The target was an SDR family NAD(P)-dependent oxidoreductase from Pseudomonadota.

Target sequence: MLSRGGGAQGLGESHSRLFAELGAHLVITDVETGAGFRLAQELTGMGYVANFQELDVSDEANWGRVIKQVLGQHRRIDVLVNNAGIYLRTQLEEISAQQFDKVMAINVKGTFLGCKAVAPVMRAQGGGVIVNTGSIAAMVANLDGEVAYCASKGAIKMLTKAVASDLAKDNIRVNSVHPGVVKTPMAADFFKDPQLAKQLLGTTLMERAAAPAEISQAIAFLISDSASFMTGSDLVVDGGFTAV

Starting binder sequence: MELRNPNGGGRRIPLVLQSNRVLWTEKDKRILREAERFVEENGDDREAMEALRDEFLQFALRFVPFDGQAIRSDDPEAQAIFNRVMDAISRLDE

Predicted starting complex, target first:
Amino acid sequence: MLSRGGGAQGLGESHSRLFAELGAHLVITDVETGAGFRLAQELTGMGYVANFQELDVSDEANWGRVIKQVLGQHRRIDVLVNNAGIYLRTQLEEISAQQFDKVMAINVKGTFLGCKAVAPVMRAQGGGVIVNTGSIAAMVANLDGEVAYCASKGAIKMLTKAVASDLAKDNIRVNSVHPGVVKTPMAADFFKDPQLAKQLLGTTLMERAAAPAEISQAIAFLISDSASFMTGSDLVVDGGFTAV
Amino acid sequence: MELRNPNGGGRRIPLVLQSNRVLWTEKDKRILREAERFVEENGDDREAMEALRDEFLQFALRFVPFDGQAIRSDDPEAQAIFNRVMDAISRLDE
Repeated sequence: MLSRGGGAQGLGESHSRLFAELGAHLVITDVETGAGFRLAQELTGMGYVANFQELDVSDEANWGRVIKQVLGQHRRIDVLVNNAGIYLRTQLEEISAQQFDKVMAINVKGTFLGCKAVAPVMRAQGGGVIVNTGSIAAMVANLDGEVAYCASKGAIKMLTKAVASDLAKDNIRVNSVHPGVVKTPMAADFFKDPQLAKQLLGTTLMERAAAPAEISQAIAFLISDSASFMTGSDLVVDGGFTAV
Repeated sequence: MELRNPNGGGRRIPLVLQSNRVLWTEKDKRILREAERFVEENGDDREAMEALRDEFLQFALRFVPFDGQAIRSDDPEAQAIFNRVMDAISRLDE
């Protein structure tokens, strides 16, 4: 099979499909209209409730517009999943200040702006749930060249706790999920080679990558009433990567 | 498990965000252009292309985020070059 590059969706597609199957109404967002819009059309064609909104998570005015549109259509927002991110892997001295700023603006400020945007809506409704996407990179520095990425994911970890503390009185739960190694379609060809697979898996005790749906199931749990006593917590879903 | 609103009518409405990208440095883009030129000059030489594959796959691992959170470049032109080189390498298995 030839590599098609760029077409496969990451965790966000997996989340959207699972949450639709579990009965959620979806607002799917991306900076571009492409794959996210097609996914919303597909889910609607299957009988689910889904639509697409263009969103740059680092732009506060974009959040204001999207919240207004969501409230106009659905009249409420029960859940926010902050899944947007940008990855950078290069040597410390090769990271420009502008690249560092971009990683922080998407991963950290974008997460903050999402929390800020939904908090007054959820408060007025009597509660809500926020799930932020961290990483094992928030917990260990296992790969060389991830300085900006690790800093951003560590910031998301502590941002989650601070927002949870501020919003607890409003019946808003705020938790983070920390994925380990995940087998996306993009990564699948690399897992066919045992040596490349071993490099990607690192210290994963289960000696396999997670399916994207295994991360989506963990988020679904955090969203559900089964997690009613969880706020400010880190849910690590890494097959034991960070246990050793 | 169901994702329902226990205190009101209707279903829970997750706002799912999907904007995930890999940043490529100018050094990375230079490596991509060199690899593309190598393919153009040596595409019919199996030994040369096998050597390229070995080096390029190690380079390419840097752009497969292990945690699945970014799956494409922020630069469409660089992404197109990457895809062309990967396609050329894949043809060695034919």

All structures and binding outcomes described here were computed, and none was measured by experiment.

The R21H/T25Q/A70Y design was predicted to be a weaker binder than its parent, the starting sequence. Binder loop residue R21 had formed salt bridges with target D30 and E32, while T25 had rested against target T90 and A70 had lacked a stable partner. Replacing arginine with a shorter, largely neutral histidine may have cost that charge pairing, but the variant could not be placed reliably on the target.

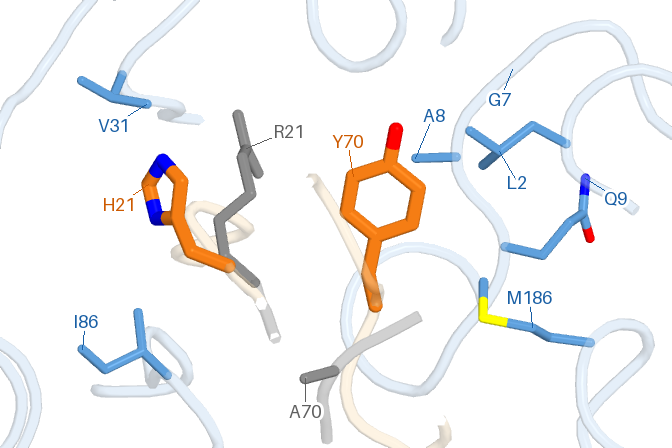
R21H and A70Y near target V31, I86 and M186, with old side chains in gray, new ones in orange and target residues in blue, as in all close-ups. In every panel, a dashed line is a polar contact in that particular model; the text goes by what most predictions agree on, which may be fewer bonds.

Introducing L3I produced no appreciable shift in predicted binding, and the parent was retained. In the binder's N-terminal loop, isoleucine kept leucine's contacts with target F19, L22 and I223, but lost the contact with A24 and the backbone hydrogen bond to L22. This hydrophobic patch apparently accepted either aliphatic shape.

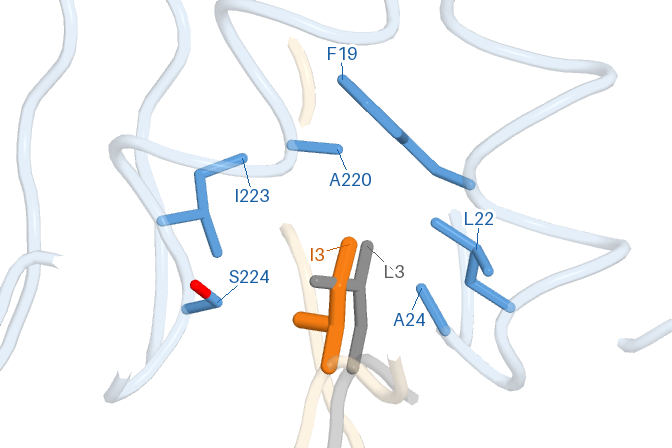
L3I beside target F19, L22, A24 and I223.

The L17F design appeared in the model to bind about as strongly as the parent and was not adopted. On the binder's first strand, leucine had only grazed target T29, V81 and N83. Phenylalanine lay against target G12, H15 and N83, and its backbone hydrogen-bonded to T29 and D30, yet these additional contacts brought no evident advantage.

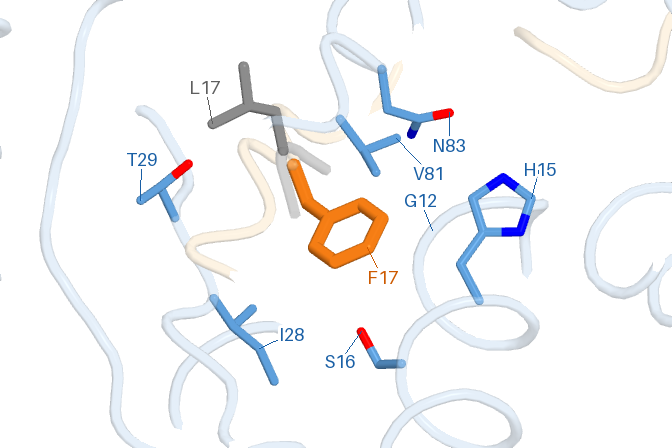
L17F among target G12, H15, T29 and N83.

For N5E/F66S/Q69H, the computed verdict on binding was essentially no change, so the parent stood. Binder loop residue 5 had little contact in either form. Serine gave up the hydrophobic contacts of F66 with target I136, L143 and V181, and its backbone bonded to V181 instead of V182. Meanwhile, binder H69 met target T133 and binder D67 met target S135. Either these gains offset the loss or the aromatic ring had contributed little.

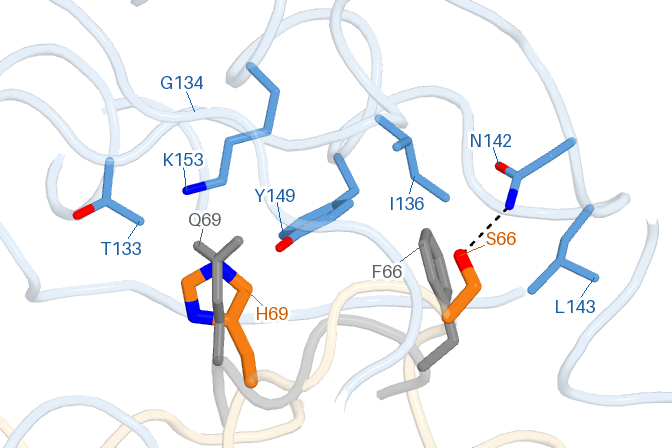
F66S and Q69H near target T133, I136 and L143.

Engagement of the target was predicted to fade with V16Q/V22K/L57A, which was discarded. Binder strand residue V16 had lightly touched target V27, T29 and V81, loop residue V22 had contacted target Y87, and L57 in the second helix had contacted target F190. All three mutations reduced hydrophobic character, a plausible cause, although no dependable arrangement of the complex emerged to confirm it.

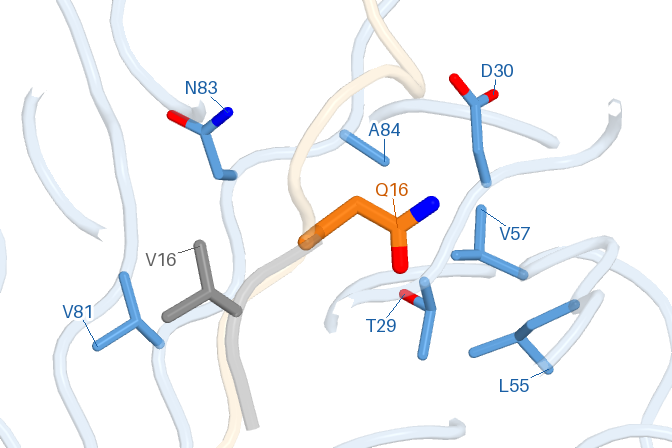
V16Q near target T29, V81 and N83, with the variant superimposed on the earlier design's pose.

The L17Q design was a stronger predicted binder than the parent and replaced it. Where leucine had made only glancing contact, glutamine settled against target V57, W63, N82 and A84, hydrogen-bonding to N82 and to the backbone of N83 and A84. Neighbouring binder residues L15 and V16 also gained contacts, with target T29 and V81 respectively. Since phenylalanine had not helped, the benefit probably came from an amide able to satisfy polar groups that a hydrocarbon side chain could not.

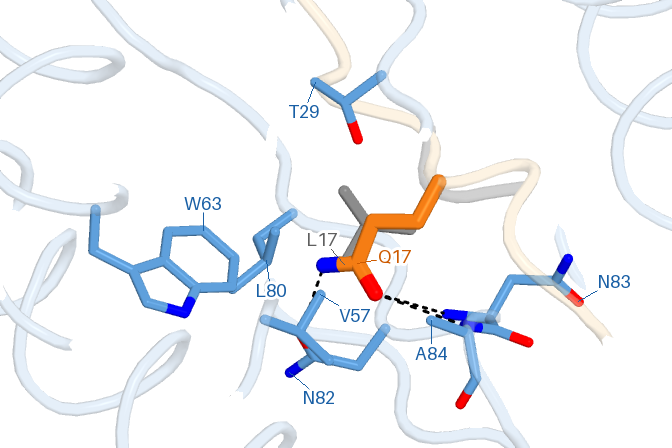
L17Q among target V57, W63, N82, N83 and A84.

Adding I13V left computed binding much as it was, and the mutation was not kept. On the same binder strand, valine preserved the backbone hydrogen bonds to target D78 and V79 and the contact with H74, while exchanging H25 for R76. Both residues are β-branched and suit a strand, so backbone pairing may have mattered more than the missing carbon.

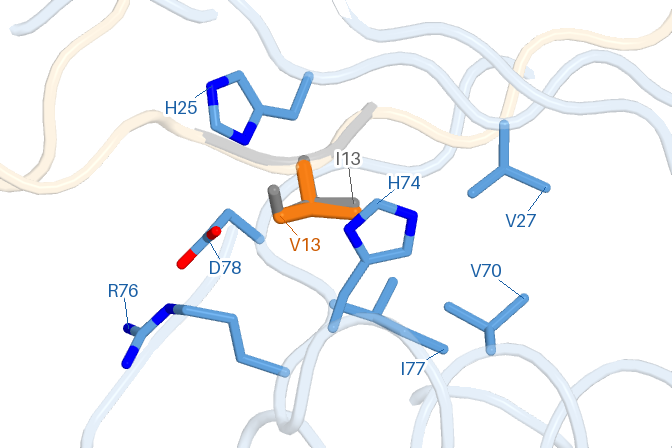
I13V beside target H25, H74, R76 and D78.

The L3Y/Q58G/M86I design was modelled as binding less strongly than the parent and was set aside. Tyrosine gained target A220 and S224 but lost F19, A24 and the backbone bond to L22, suggesting a poorer fit than leucine. In the binder's second helix, glycine removed a hydrogen bond to target Q199 and may also have loosened the helix. In the third, residue 86 moved from target F190 to target L2. Any of these changes could have contributed.

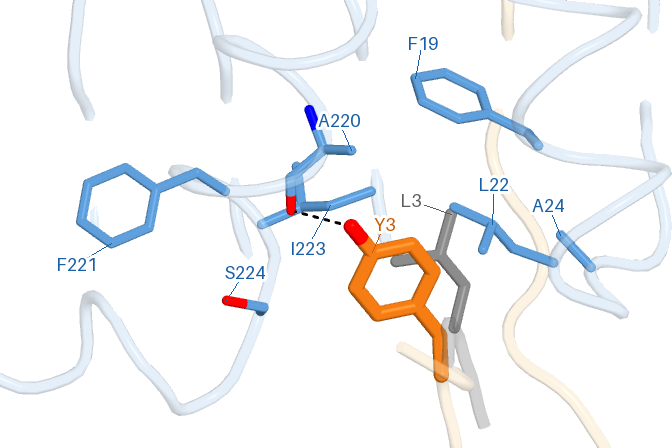
L3Y near target F19, L22, A220 and I223.

With R21Q/P76K/Q79G, the prediction was impaired binding, and the parent remained. Binder Q21 kept the backbone bonds to target G85 and Y87 and the contact with I86, but could not form salt bridges with D30 and E32. The two mutations in the third helix added only marginal contacts. Lost charge pairing was a reasonable explanation, consistent with the earlier design containing R21H, though neither substitution was tested alone.

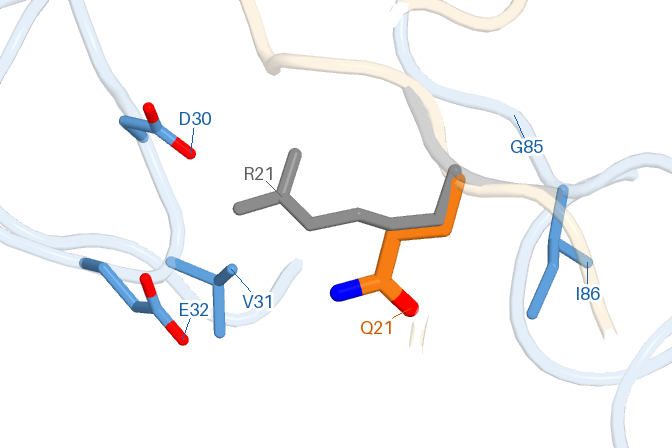
R21Q beside target D30, E32, G85 and I86.

Predicted engagement fell sharply with L23Q/K27G/L61K, which was rejected. Binder loop residue L23 had nestled against target I86, L88 and K102, and helical L61 against target F190, L196 and L200. K27, in the first helix, had formed a salt bridge with target E94. The variant's position on the target was uncertain, but placing polar groups at two hydrophobic sites while deleting an ion pair offered a likely reason for the decline.

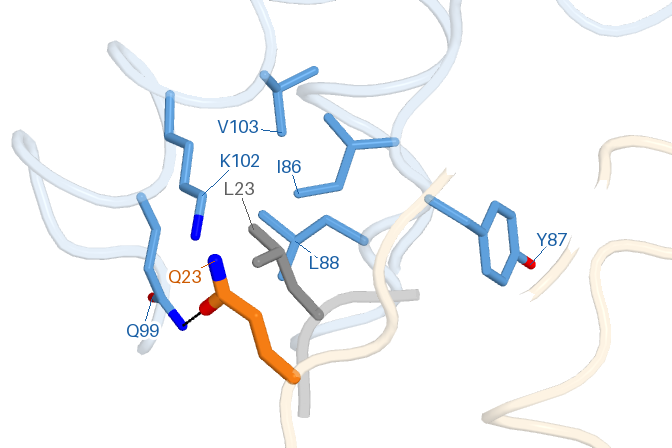
L23Q near target I86, Y87, L88 and K102.

The M1R/Q18M/R72Q design was computed to be a weaker binder than the parent and was dropped. At the binder's N terminus, arginine retained target S224 but lost the nonpolar A220 and F221. Methionine at loop position 18 touched more of the target, yet surrendered glutamine's hydrogen bonds to target S16 and the backbone of G12 and E13. Binder Q72 lost a salt bridge with target E32. Broader contact apparently did not compensate for these losses.

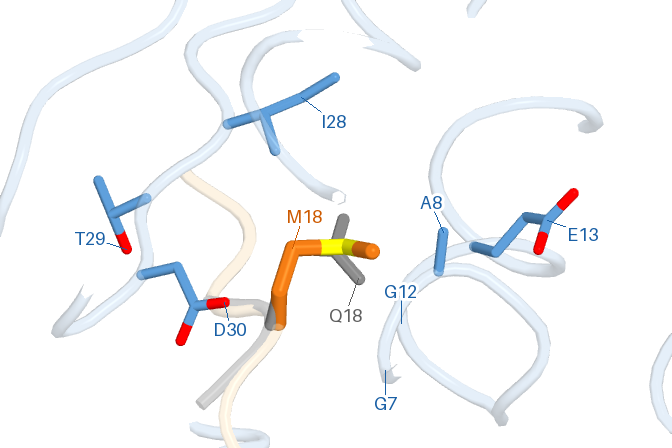
Q18M among target G12, E13, I28, T29 and D30.

Introducing P6R/F66K/I71E improved predicted binding, and this design became the parent. All three positions lay in binder loops. Lysine kept the contacts of F66 with target L143 and V181 and the backbone bond to V182, lost I136, and reached L200 and F241. Its long aliphatic stem could plausibly serve the hydrophobic surface while leaving the charged tip exposed. R6 had no consistent partner and E71 only brushed the target, making K66 the most visible change, although its contribution was not isolated.

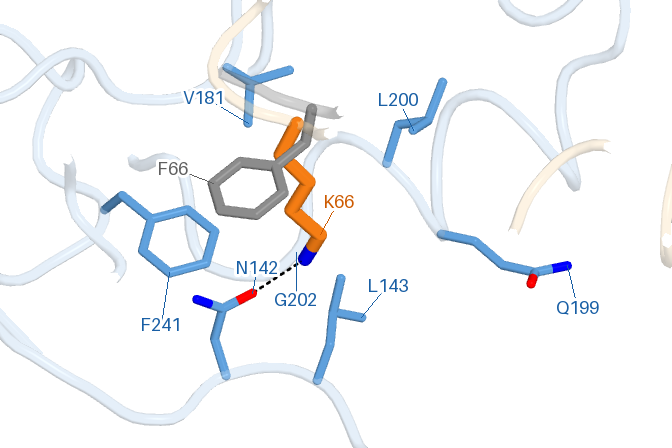
F66K among target L143, V181, L200 and F241.

The I13F/V22M/G68L design seemed, by prediction, to bind less strongly than the parent and was not pursued. In this parent, the backbone of binder I13 had paired with target H25 and V27, whereas F13 bonded to D78. Binder M22 kept target Y87 and added M186. Leucine at loop position 68 contacted target V181, V182, A187 and L200, while binder K66 lost its hold on V181, V182 and L200. The leucine may therefore have displaced a useful neighbour from space that glycine had left free.

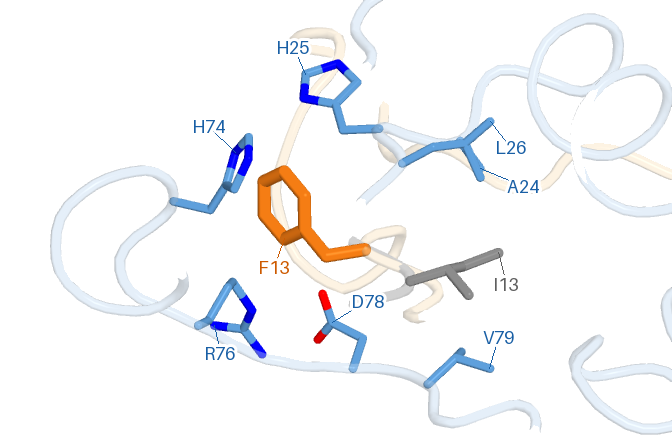
I13F near target H25, H74, R76 and D78.

For R12A/P14I/R72Q, the computed verdict was an improvement, and all three mutations were carried forward. Binder strand residue P14 had contacted target I77 and V79. Isoleucine lay against target F19, A24, L26 and V79 and formed backbone hydrogen bonds with H25 and V27. Proline lacks a backbone NH, so its replacement probably allowed fuller strand pairing. Binder A12 gave up arginine's interactions with target H74, R76 and D78 for a backbone bond to H25. Position 72 stayed peripheral, and R72Q had also occurred in a weaker design, so it seemed an unlikely source of the gain.

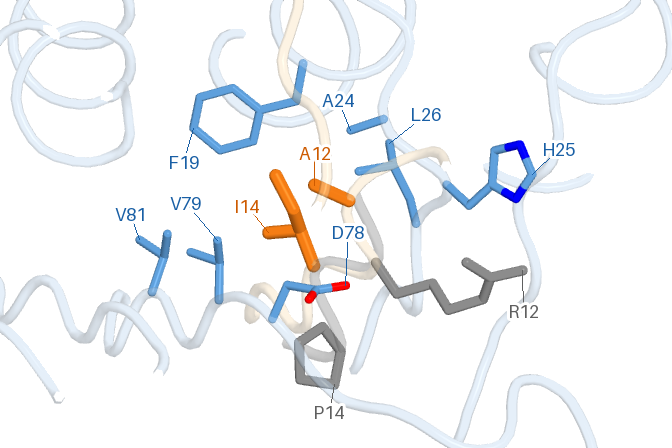
P14I and R12A beside target F19, A24, H25, L26 and V79.

Engagement was predicted to remain steady with S90R, and the parent was kept. Serine in the binder's third helix had made no lasting contact, whereas arginine touched target L2 and formed a salt bridge with target D189. An ion pair at the edge of an interface may barely repay the cost of shedding water and immobilising a flexible side chain.

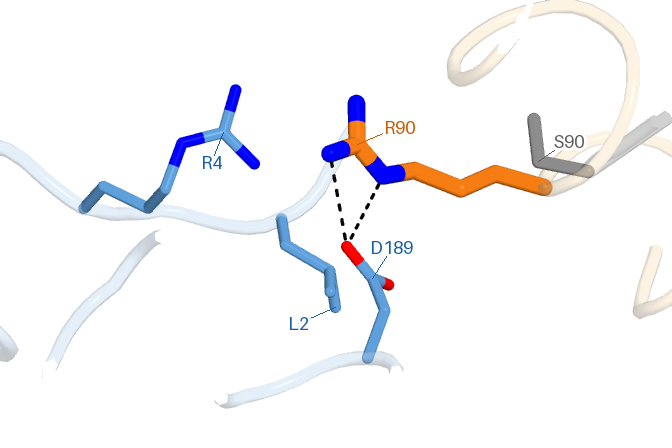
S90R near target L2 and D189.

The Q17Y/N20L/D67W design was a weaker predicted binder than the parent and was abandoned. Tyrosine left the site around target V57, N82 and A84 for one around G12, E13 and I28. In the binder's loops, L20 gained contacts but lost asparagine's hydrogen bonds to the backbone of target N83 and G85. W67 had no stable partner, whereas aspartate had hydrogen-bonded to target S135 and Y149. The whole binder shifted, suggesting that these larger side chains could not substitute for compact polar anchors.

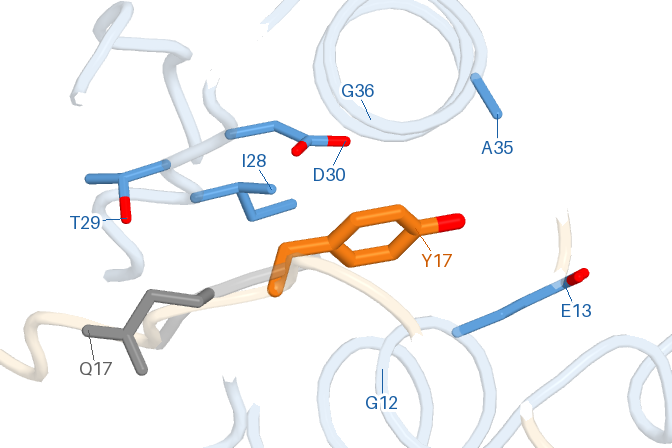
Q17Y near target G12, E13, I28, A35 and G36.

Introducing M1F/A70Y/F82R caused a large decline in predicted binding, so the parent stayed. Binder F1 retained target A220 and S224 and added L22. Binder loop residue Y70 and helical R82 both contacted target M186, which A70 had only skirted and F82 had not engaged. Binder Q18 and E71 lost some contacts, but the interface did not readily explain so large an effect. Replacing a possibly buried phenylalanine with arginine might have destabilised the binder itself.

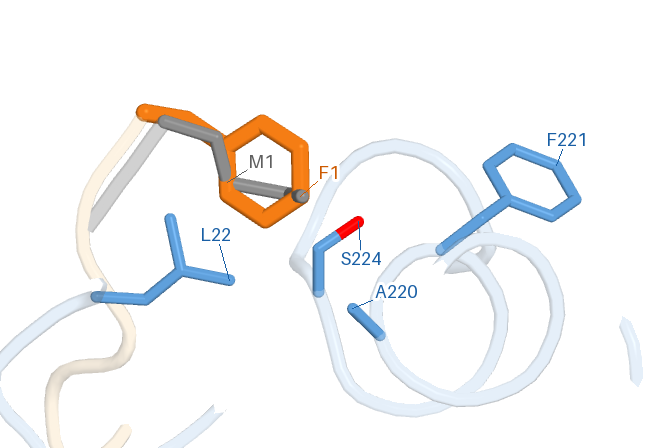
M1F beside target L22, A220 and S224.

The Q17E/K66F/Q69L design appeared in the calculations to bind less strongly than the parent and was not retained. Binder E17 kept much the same contacts as glutamine, but brought a negative charge to a site that probably preferred a neutral amide. Restoring F66 removed contacts with target V181 and F241 and a hydrogen bond to the backbone of Q199. Binder L69 touched target L11 and T133 but lost glutamine's hydrogen bonds to K153 and the backbone of G134. The three effects could not be separated.

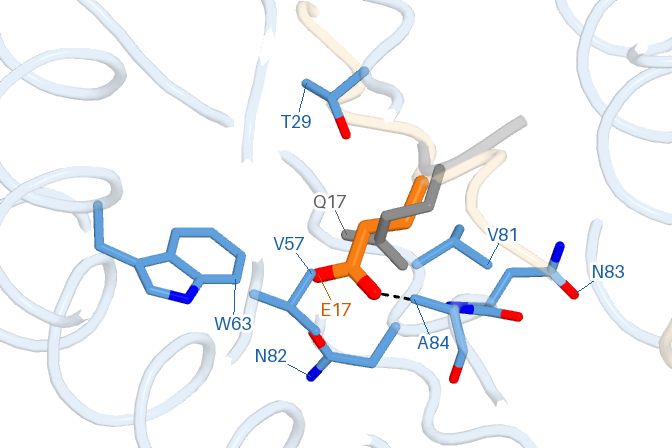
Q17E among target V57, W63, N82, N83 and A84.

The best design overall combined L17Q, P6R/F66K/I71E and R12A/P14I/R72Q. It was predicted to bind far better than the starting sequence, with a confidently modelled interface.

Final binder sequence: MELRNRNGGGRAIILVQQSNRVLWTEKDKRILREAERFVEENGDDREAMEALRDEFLQFALRFVPKDGQAEQSDDPEAQAIFNRVMDAISRLDE

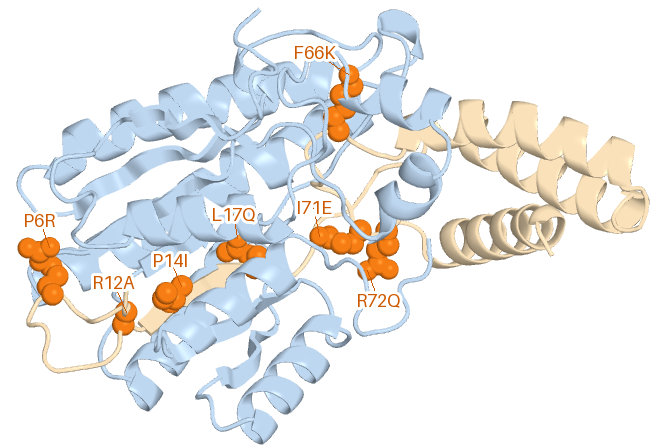
The final complex, with the target in pale blue, the binder in pale orange and side chains that differ from the start as orange spheres.

The predictions favored a binder strand at positions 13–17 whose backbone paired with target H25–T29 and D78–N83, with β-branched residues at 13 and 14 and a neutral amide at 17. Glutamine at 17 was the only improvement traced to a single mutation, so the other preferences rested mainly on grouped mutations and contacts. Aliphatic side chains suited binder positions 1 and 3 against target A220 and F19/L22/I223, position 23 against target I86 and L88, and positions 57 and 61 against target F190. Polar sites appeared to call for binder Q18 near target E13, N20 at the backbone of target N83 and G85, R21 opposite target D30, D67 at target S135 and Y149, and Q69 at target K153. Lysine suited position 66, with glycine at 68 leaving it room.

The predictions argued against exchanging these hydrogen-bonding residues for hydrophobic ones, placing polar groups on the hydrophobic patches, keeping proline within the pairing strand, and putting glycine into the helices. Additional contacts alone, including a peripheral salt bridge, were not enough to raise predicted binding.